A nanobody against a single-stranded DNA-binding protein from Megasphaera

The starting design was a nanobody that lay across a strand and a short helical stretch of its target, a single-stranded DNA-binding protein from Megasphaera. All the structures here, and every reported gain or loss in binding, were computed rather than measured.

Target: MNLCFISGNLGDDPRNSMTTNGQSVTRFSLASKKKYIDSNGETKEITNWHRIIAWNSLADDATLLSKGDYVEVKGAESTHSYEKDGEKKYITEIVAASITVPLGYFRNKQER

Starting nanobody: EVQLVESGGGLVQAGGSLRLSCVASGIILEDYQMAWYRQPPGNERDWVATIYGERRKAADSVKGRFTVSRDNAKNTLYLQMNSLEPEDTATYYCWDAKNRIWGQGTLVTVSS

Numbering is sequential along each chain and follows no antibody scheme. The binder's framework met the strand: Y37, W47 and R45 made hydrogen bonds with target N16 or M18, the last two backbone to backbone. Binder W102 and W95 of CDR3 also lay against M18. At the helical stretch, binder Q33 hydrogen-bonded to target T63 and the backbone of target D60, while binder Y52 and K57 touched target L64. Near target D13, binder K63 formed a salt bridge and the binder's own D60 brought a like charge close. The working design, meaning the best so far, served as parent and comparison for each variant.

With A97F/R100D in the binder, predicted affinity fell sharply. In CDR3, A97 had rested against target D60, while R100 formed a salt bridge with it and a hydrogen bond to the backbone of target G22. The variant could not be placed reliably. An aspartate might be repelled where arginine was attracted, and phenylalanine might crowd the spot.

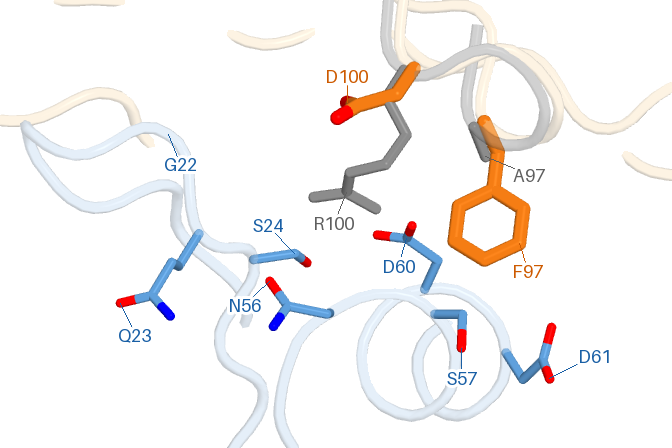
A97F/R100D on the earlier pose near target G22 and D60, with old side chains gray, new ones orange and target residues blue. Here and below, any dashes link polar atoms that lie close in one sampled model; the text goes by what most predictions agree on, which may be fewer bonds.

Y52R/R55L, in CDR2, was predicted to enhance affinity. R52 kept the tyrosine's contact with target L64 and added F106. R55 had made no lasting contact, whereas L55 lay against target F106 and K109. Leucine suits an aromatic ring and the hydrocarbon stem of lysine, which may have outweighed the loss of binder Q33's bond to T63, K57's bond to S66 and R100's salt bridge. This became the working design.

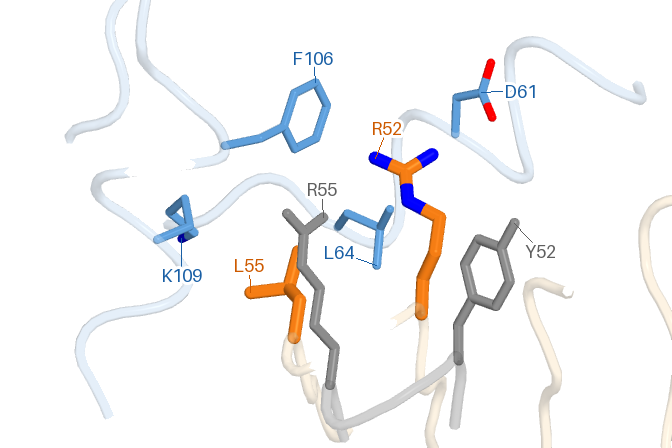
Y52R/R55L beside target D61, L64, F106 and K109.

E54W/K57N was computed to bind better than that working design. E54 had only grazed target Q110, but tryptophan spread across F106, K109 and Q110, a plausible fit for its broad ring. K57 had bridged to target D13 and bonded to the L65 backbone. The shorter asparagine gave up the bridge and hydrogen-bonded to the backbones of both T63 and L65. Binder T50 also gained a bond to T63. Both replacements were carried forward.

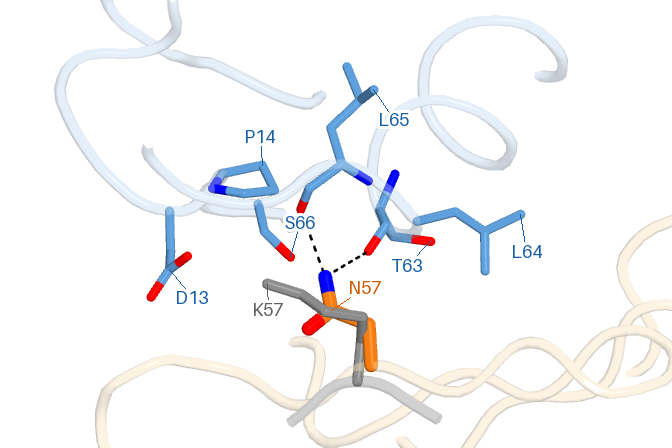
K57N among target D13, T63, L65 and S66.

T50R/R52Q greatly diminished predicted binding. Binder T50 had bonded to target T63 and touched L64, and R52 by now formed a salt bridge with target D61. No dependable arrangement emerged for the variant. Arginine may be too long for the threonine's place, and neutral glutamine cannot form a salt bridge.

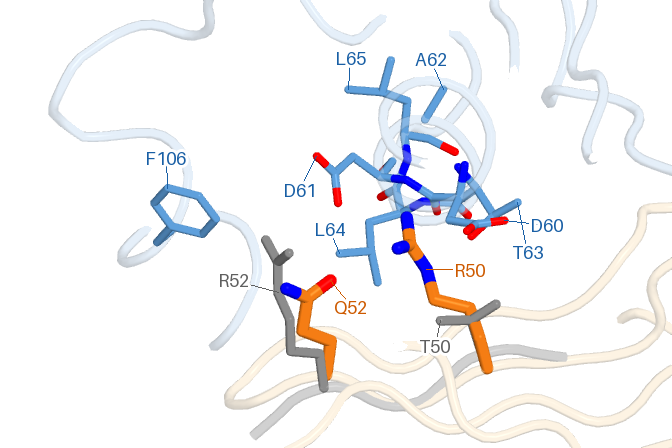
T50R/R52Q overlaid on the earlier pose near target D61, T63 and L64.

Introducing L55Y/W95M lowered expected affinity steeply. Tyrosine exchanged leucine's contact with target L64 for contact with F106, including a backbone hydrogen bond, and kept K109. Methionine scarcely reached target M18, which W95 had covered, and binder R100 lost its bond to G22. A new hydrogen bond evidently need not compensate for packing lost nearby.

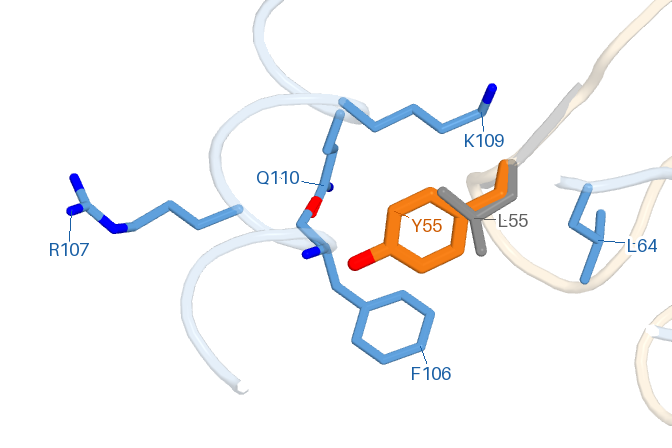
L55Y beside target L64, F106 and K109.

R52V/W95F was predicted to reduce affinity. Valine still touched target L64 but could not pair with D61, while phenylalanine maintained the contact with M18. Binder E44 gained a hydrogen bond to target S17. The missing salt bridge is a plausible cause, though the smaller ring at binder position 95 may also have mattered.

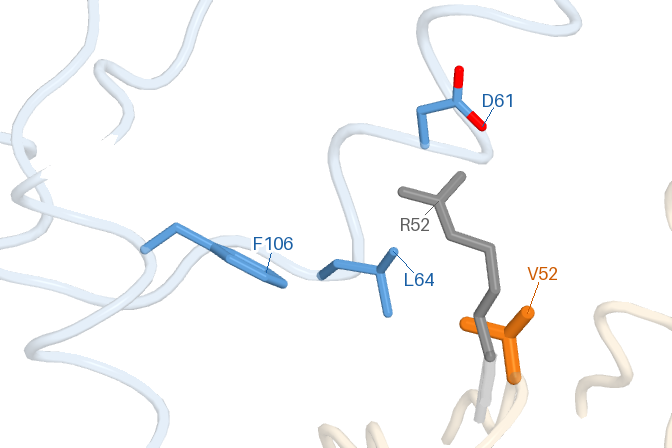
R52V beside target D61, L64 and F106.

W54E/L55R came out far behind the working design in computed binding. It restored two starting residues in place of those covering target L64, F106, K109 and Q110, and its placement became uncertain. Charged groups probably suit this partly hydrophobic surface less well, although the starting design had accommodated both.

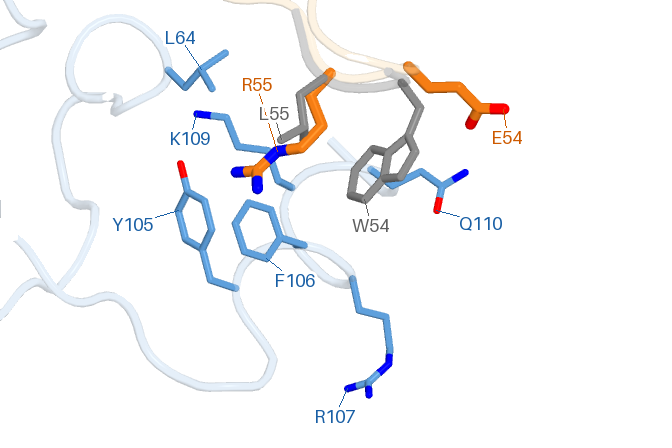
W54E/L55R set on the earlier pose near target L64, F106, K109 and Q110.

For R52Y/A97L, predicted binding was much weaker. Arginine's contacts with target D61 and L64 gave way to a tyrosine with no persistent partner, while leucine touched target D60 as alanine had. Tyrosine had reached L64 in the starting design, so what a residue contacts appears to depend on its neighbours.

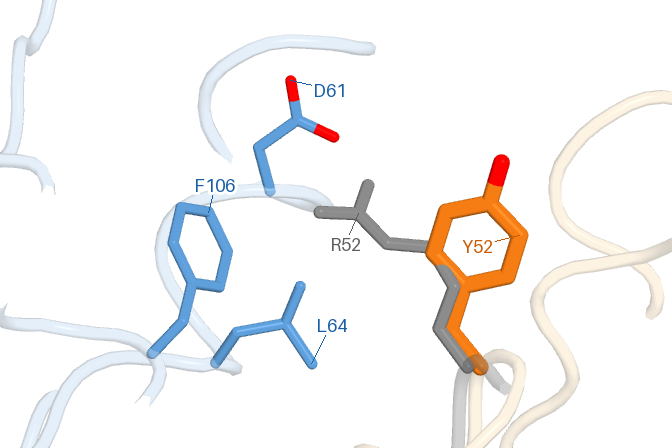
R52Y beside target D61, L64 and F106.

With T50Q/W54I, modelled affinity dropped a long way. Binder T50 had engaged target T63 and L64, and W54 had covered F106, K109 and Q110. The variant had no trustworthy docking position. Glutamine can hydrogen-bond but has a longer reach than threonine, and isoleucine offers less surface than tryptophan, so either could have spoiled the fit.

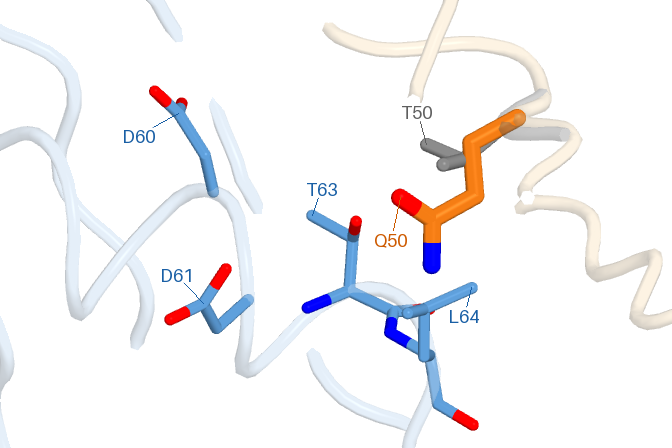
T50Q overlaid on the earlier pose near target T63 and L64.

L55F/R100L was expected to be strongly affinity-reducing. It put a rigid ring where leucine had met target L64 and K109, and removed the side chain that bonded to the G22 backbone. With no reliable structure of the complex, the effects of added bulk and a lost bond could not be separated.

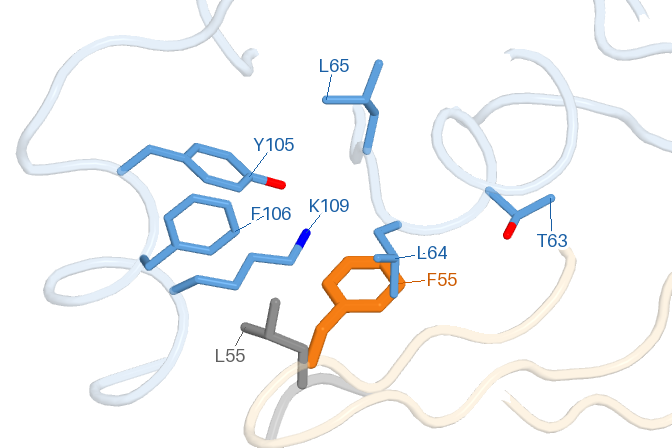
L55F set on the earlier pose near target L64, F106 and K109.

N57Q/R100Y was computed to bind far worse than the working design, and its position on the target was unresolved. Glutamine carries the same amide as asparagine, one carbon farther out, which could upset the bonds to the backbones of target T63 and L65. Tyrosine also replaced the arginine that had reached target G22.

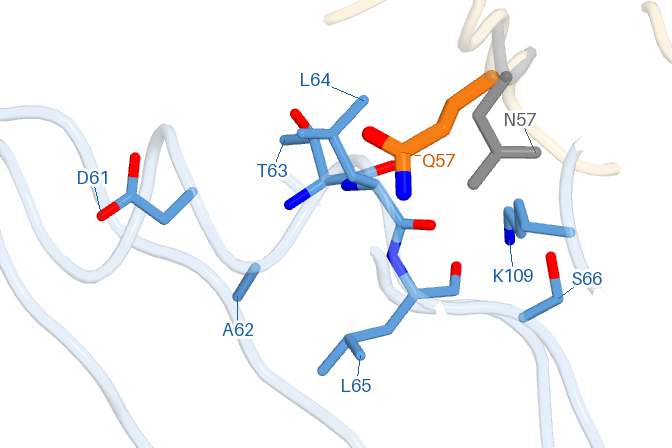
N57Q overlaid on the earlier pose near target T63, L64 and L65.

Q33L/A97S enhanced predicted binding. In CDR1, leucine traded glutamine's bond to the backbone of target D60 for packing against D60 and D61. Serine kept alanine's contact with target D60 and added a hydrogen bond, a natural role for a small hydroxyl beside an aspartate. Binder W95 also bonded to that residue, N57 bonded to target S66, and L55 reached target Y105. Binder R45 and W47 lost their backbone bonds to the strand, and Y37 left target S17, suggesting a shift toward the helices. This became the working design.

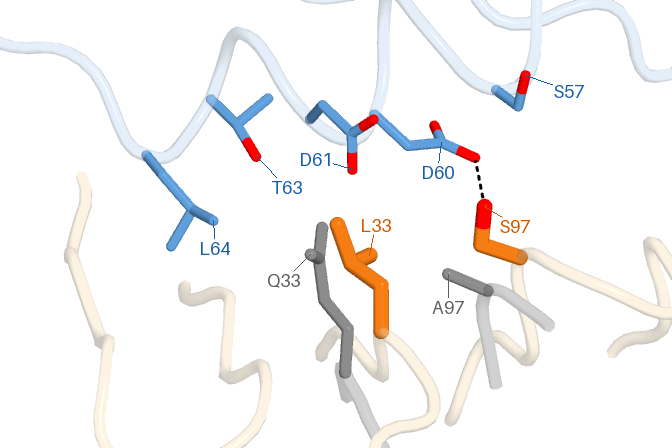
Q33L/A97S beside target D60, D61 and T63.

Adding R52E/R100V made predicted affinity plunge. Binder R52 had paired with target D61, and R100 now rested against target N56. No convincing complex was obtained. Glutamate would face a like charge at D61, and valine might be too short to reach N56.

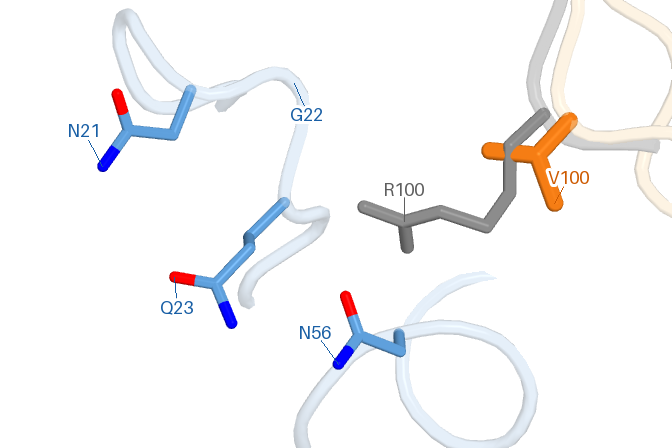
R100V set on the earlier pose near target G22 and N56.

R52K/N57F was also predicted to cut affinity heavily. Lysine retained the positive charge but touched target L64 instead of bridging to D61. Phenylalanine lay against target L64, K109 and R112, without asparagine's bonds to T63, L65 and S66. The framework regained its strand contacts, yet binder T50 lost L64 and W54 lost F106 and K109. Keeping a charge did not guarantee keeping its partner.

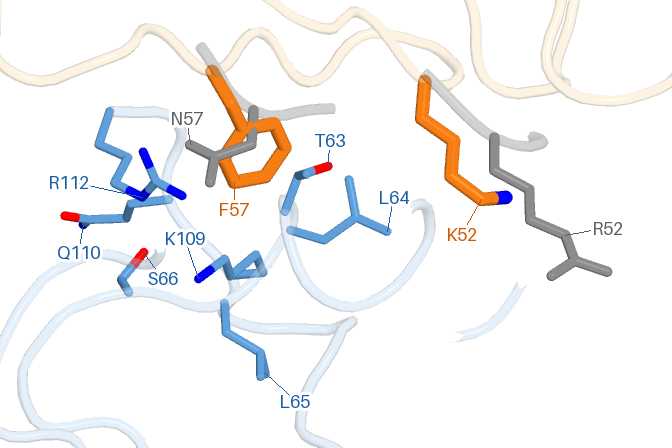
R52K/N57F among target T63, L64, L65, S66, K109 and R112.

L55F/R100A was computed to bind less well than the working design. Phenylalanine kept target F106 and K109 and added Q110, but lost L64 and Y105. Its neighbour, binder W54, lost F106 and K109, as though the two rings competed for one surface. Alanine had no stable contact to replace arginine's with target N56.

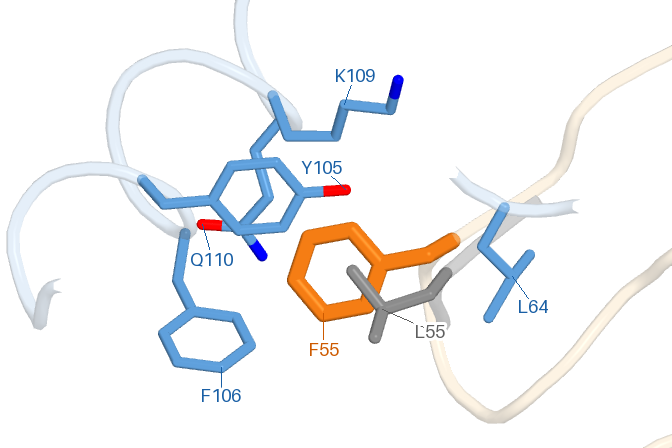
L55F beside target L64, Y105, F106, K109 and Q110.

L33R/S97Y diminished expected binding. In place of leucine's packing, R33 bonded to the backbone of target D60 and bridged to D61, while binder R52 lost its own bridge there. Tyrosine touched target D60 without serine's hydrogen bond. The framework's strand contacts returned, but binder T50 lost target T63 and L64. The new salt bridge seems to have merely displaced an existing one.

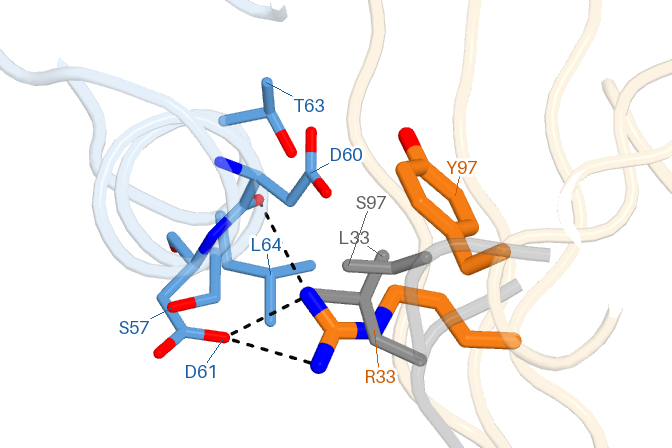
L33R/S97Y beside target D60, D61, T63 and L64.

With T50N/W54E, computed affinity fell drastically and the binder could not be positioned with confidence. Asparagine may not reproduce threonine's combination of a bond to target T63 and contact with L64. Glutamate removed the ring covering target F106, K109 and Q110, and any attraction to K109 did not rescue the pair.

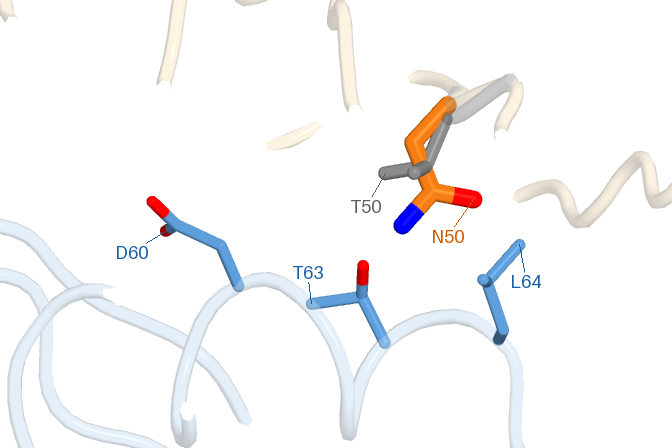
T50N overlaid on the earlier pose near target T63 and L64.

T50I/L55P was predicted to be severely affinity-reducing. The binder sat differently, with I50 against target N16 and S17 instead of T63 and L64. P55 held none of leucine's contacts with target L64, Y105, F106 and K109. Isoleucine lacks threonine's hydroxyl and proline restricts the backbone, so both could have unseated CDR2.

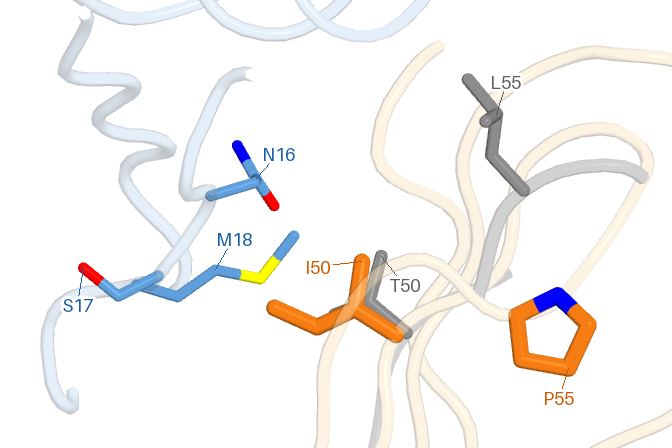
T50I/L55P near target N16, S17 and M18, with the old binder laid onto the new pose.

L55N/S97L came out far below the working design in modelled binding, with no reliable placement. It put a polar amide where leucine had nestled among target L64, Y105, F106 and K109, and a hydrocarbon where serine had bonded to target D60. Each position plausibly received the kind of chemistry better suited to the other.

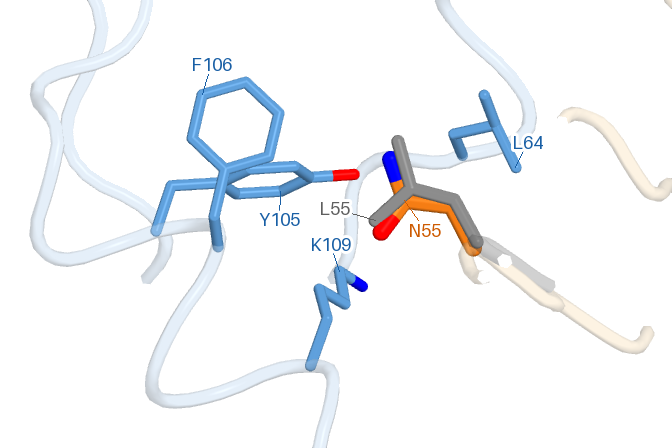
L55N set on the earlier pose near target L64, Y105, F106 and K109.

The best design overall carried Q33L/Y52R/E54W/R55L/K57N/A97S. It was predicted to bind far better than the start, and its interface was modelled with confidence.

Final nanobody: EVQLVESGGGLVQAGGSLRLSCVASGIILEDYLMAWYRQPPGNERDWVATIRGWLRNAADSVKGRFTVSRDNAKNTLYLQMNSLEPEDTATYYCWDSKNRIWGQGTLVTVSS

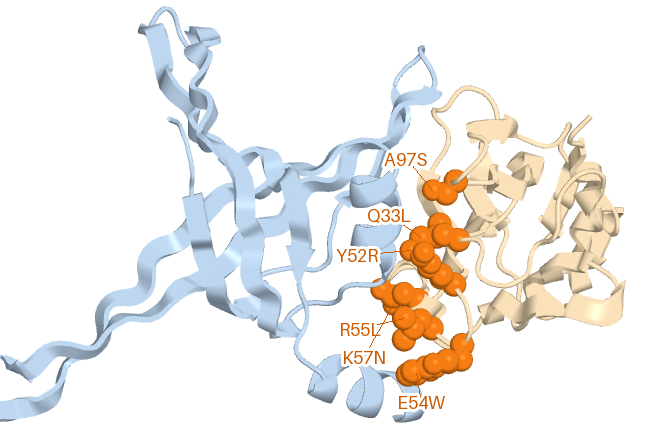
The final complex, with the target pale blue, the binder pale orange and side chains that differ from the start as orange spheres.

Replacements always came in pairs, so preferences at single positions remain inferences. The predictions favor a CDR2 that covers target L64, Y105, F106, K109 and Q110, using a broad aromatic at binder position 54 and leucine at 55. They favor short polar side chains beside that patch: binder T50 for target T63, and binder N57 for the backbones of T63 and L65 and for S66. At the target's acidic D60 and D61, they favor arginine at binder position 52, leucine at 33 and a small hydrogen-bond donor at 97. Binder W95 spanning target M18 and D60, and R100 against N56, are worth keeping. Framework Y37, W47 and W102 held the strand around target N16 and M18 but were never varied.

The predictions argue against surrendering binder R52's salt bridge, even by changing to lysine, or adding a rival arginine at 33. They also disfavor larger side chains at 50 and 57, bulk at 97, smaller residues at 54 and 95, and rings or polar groups at 55. Above all, they favor new contacts that leave CDR2's hold on the target's helices intact.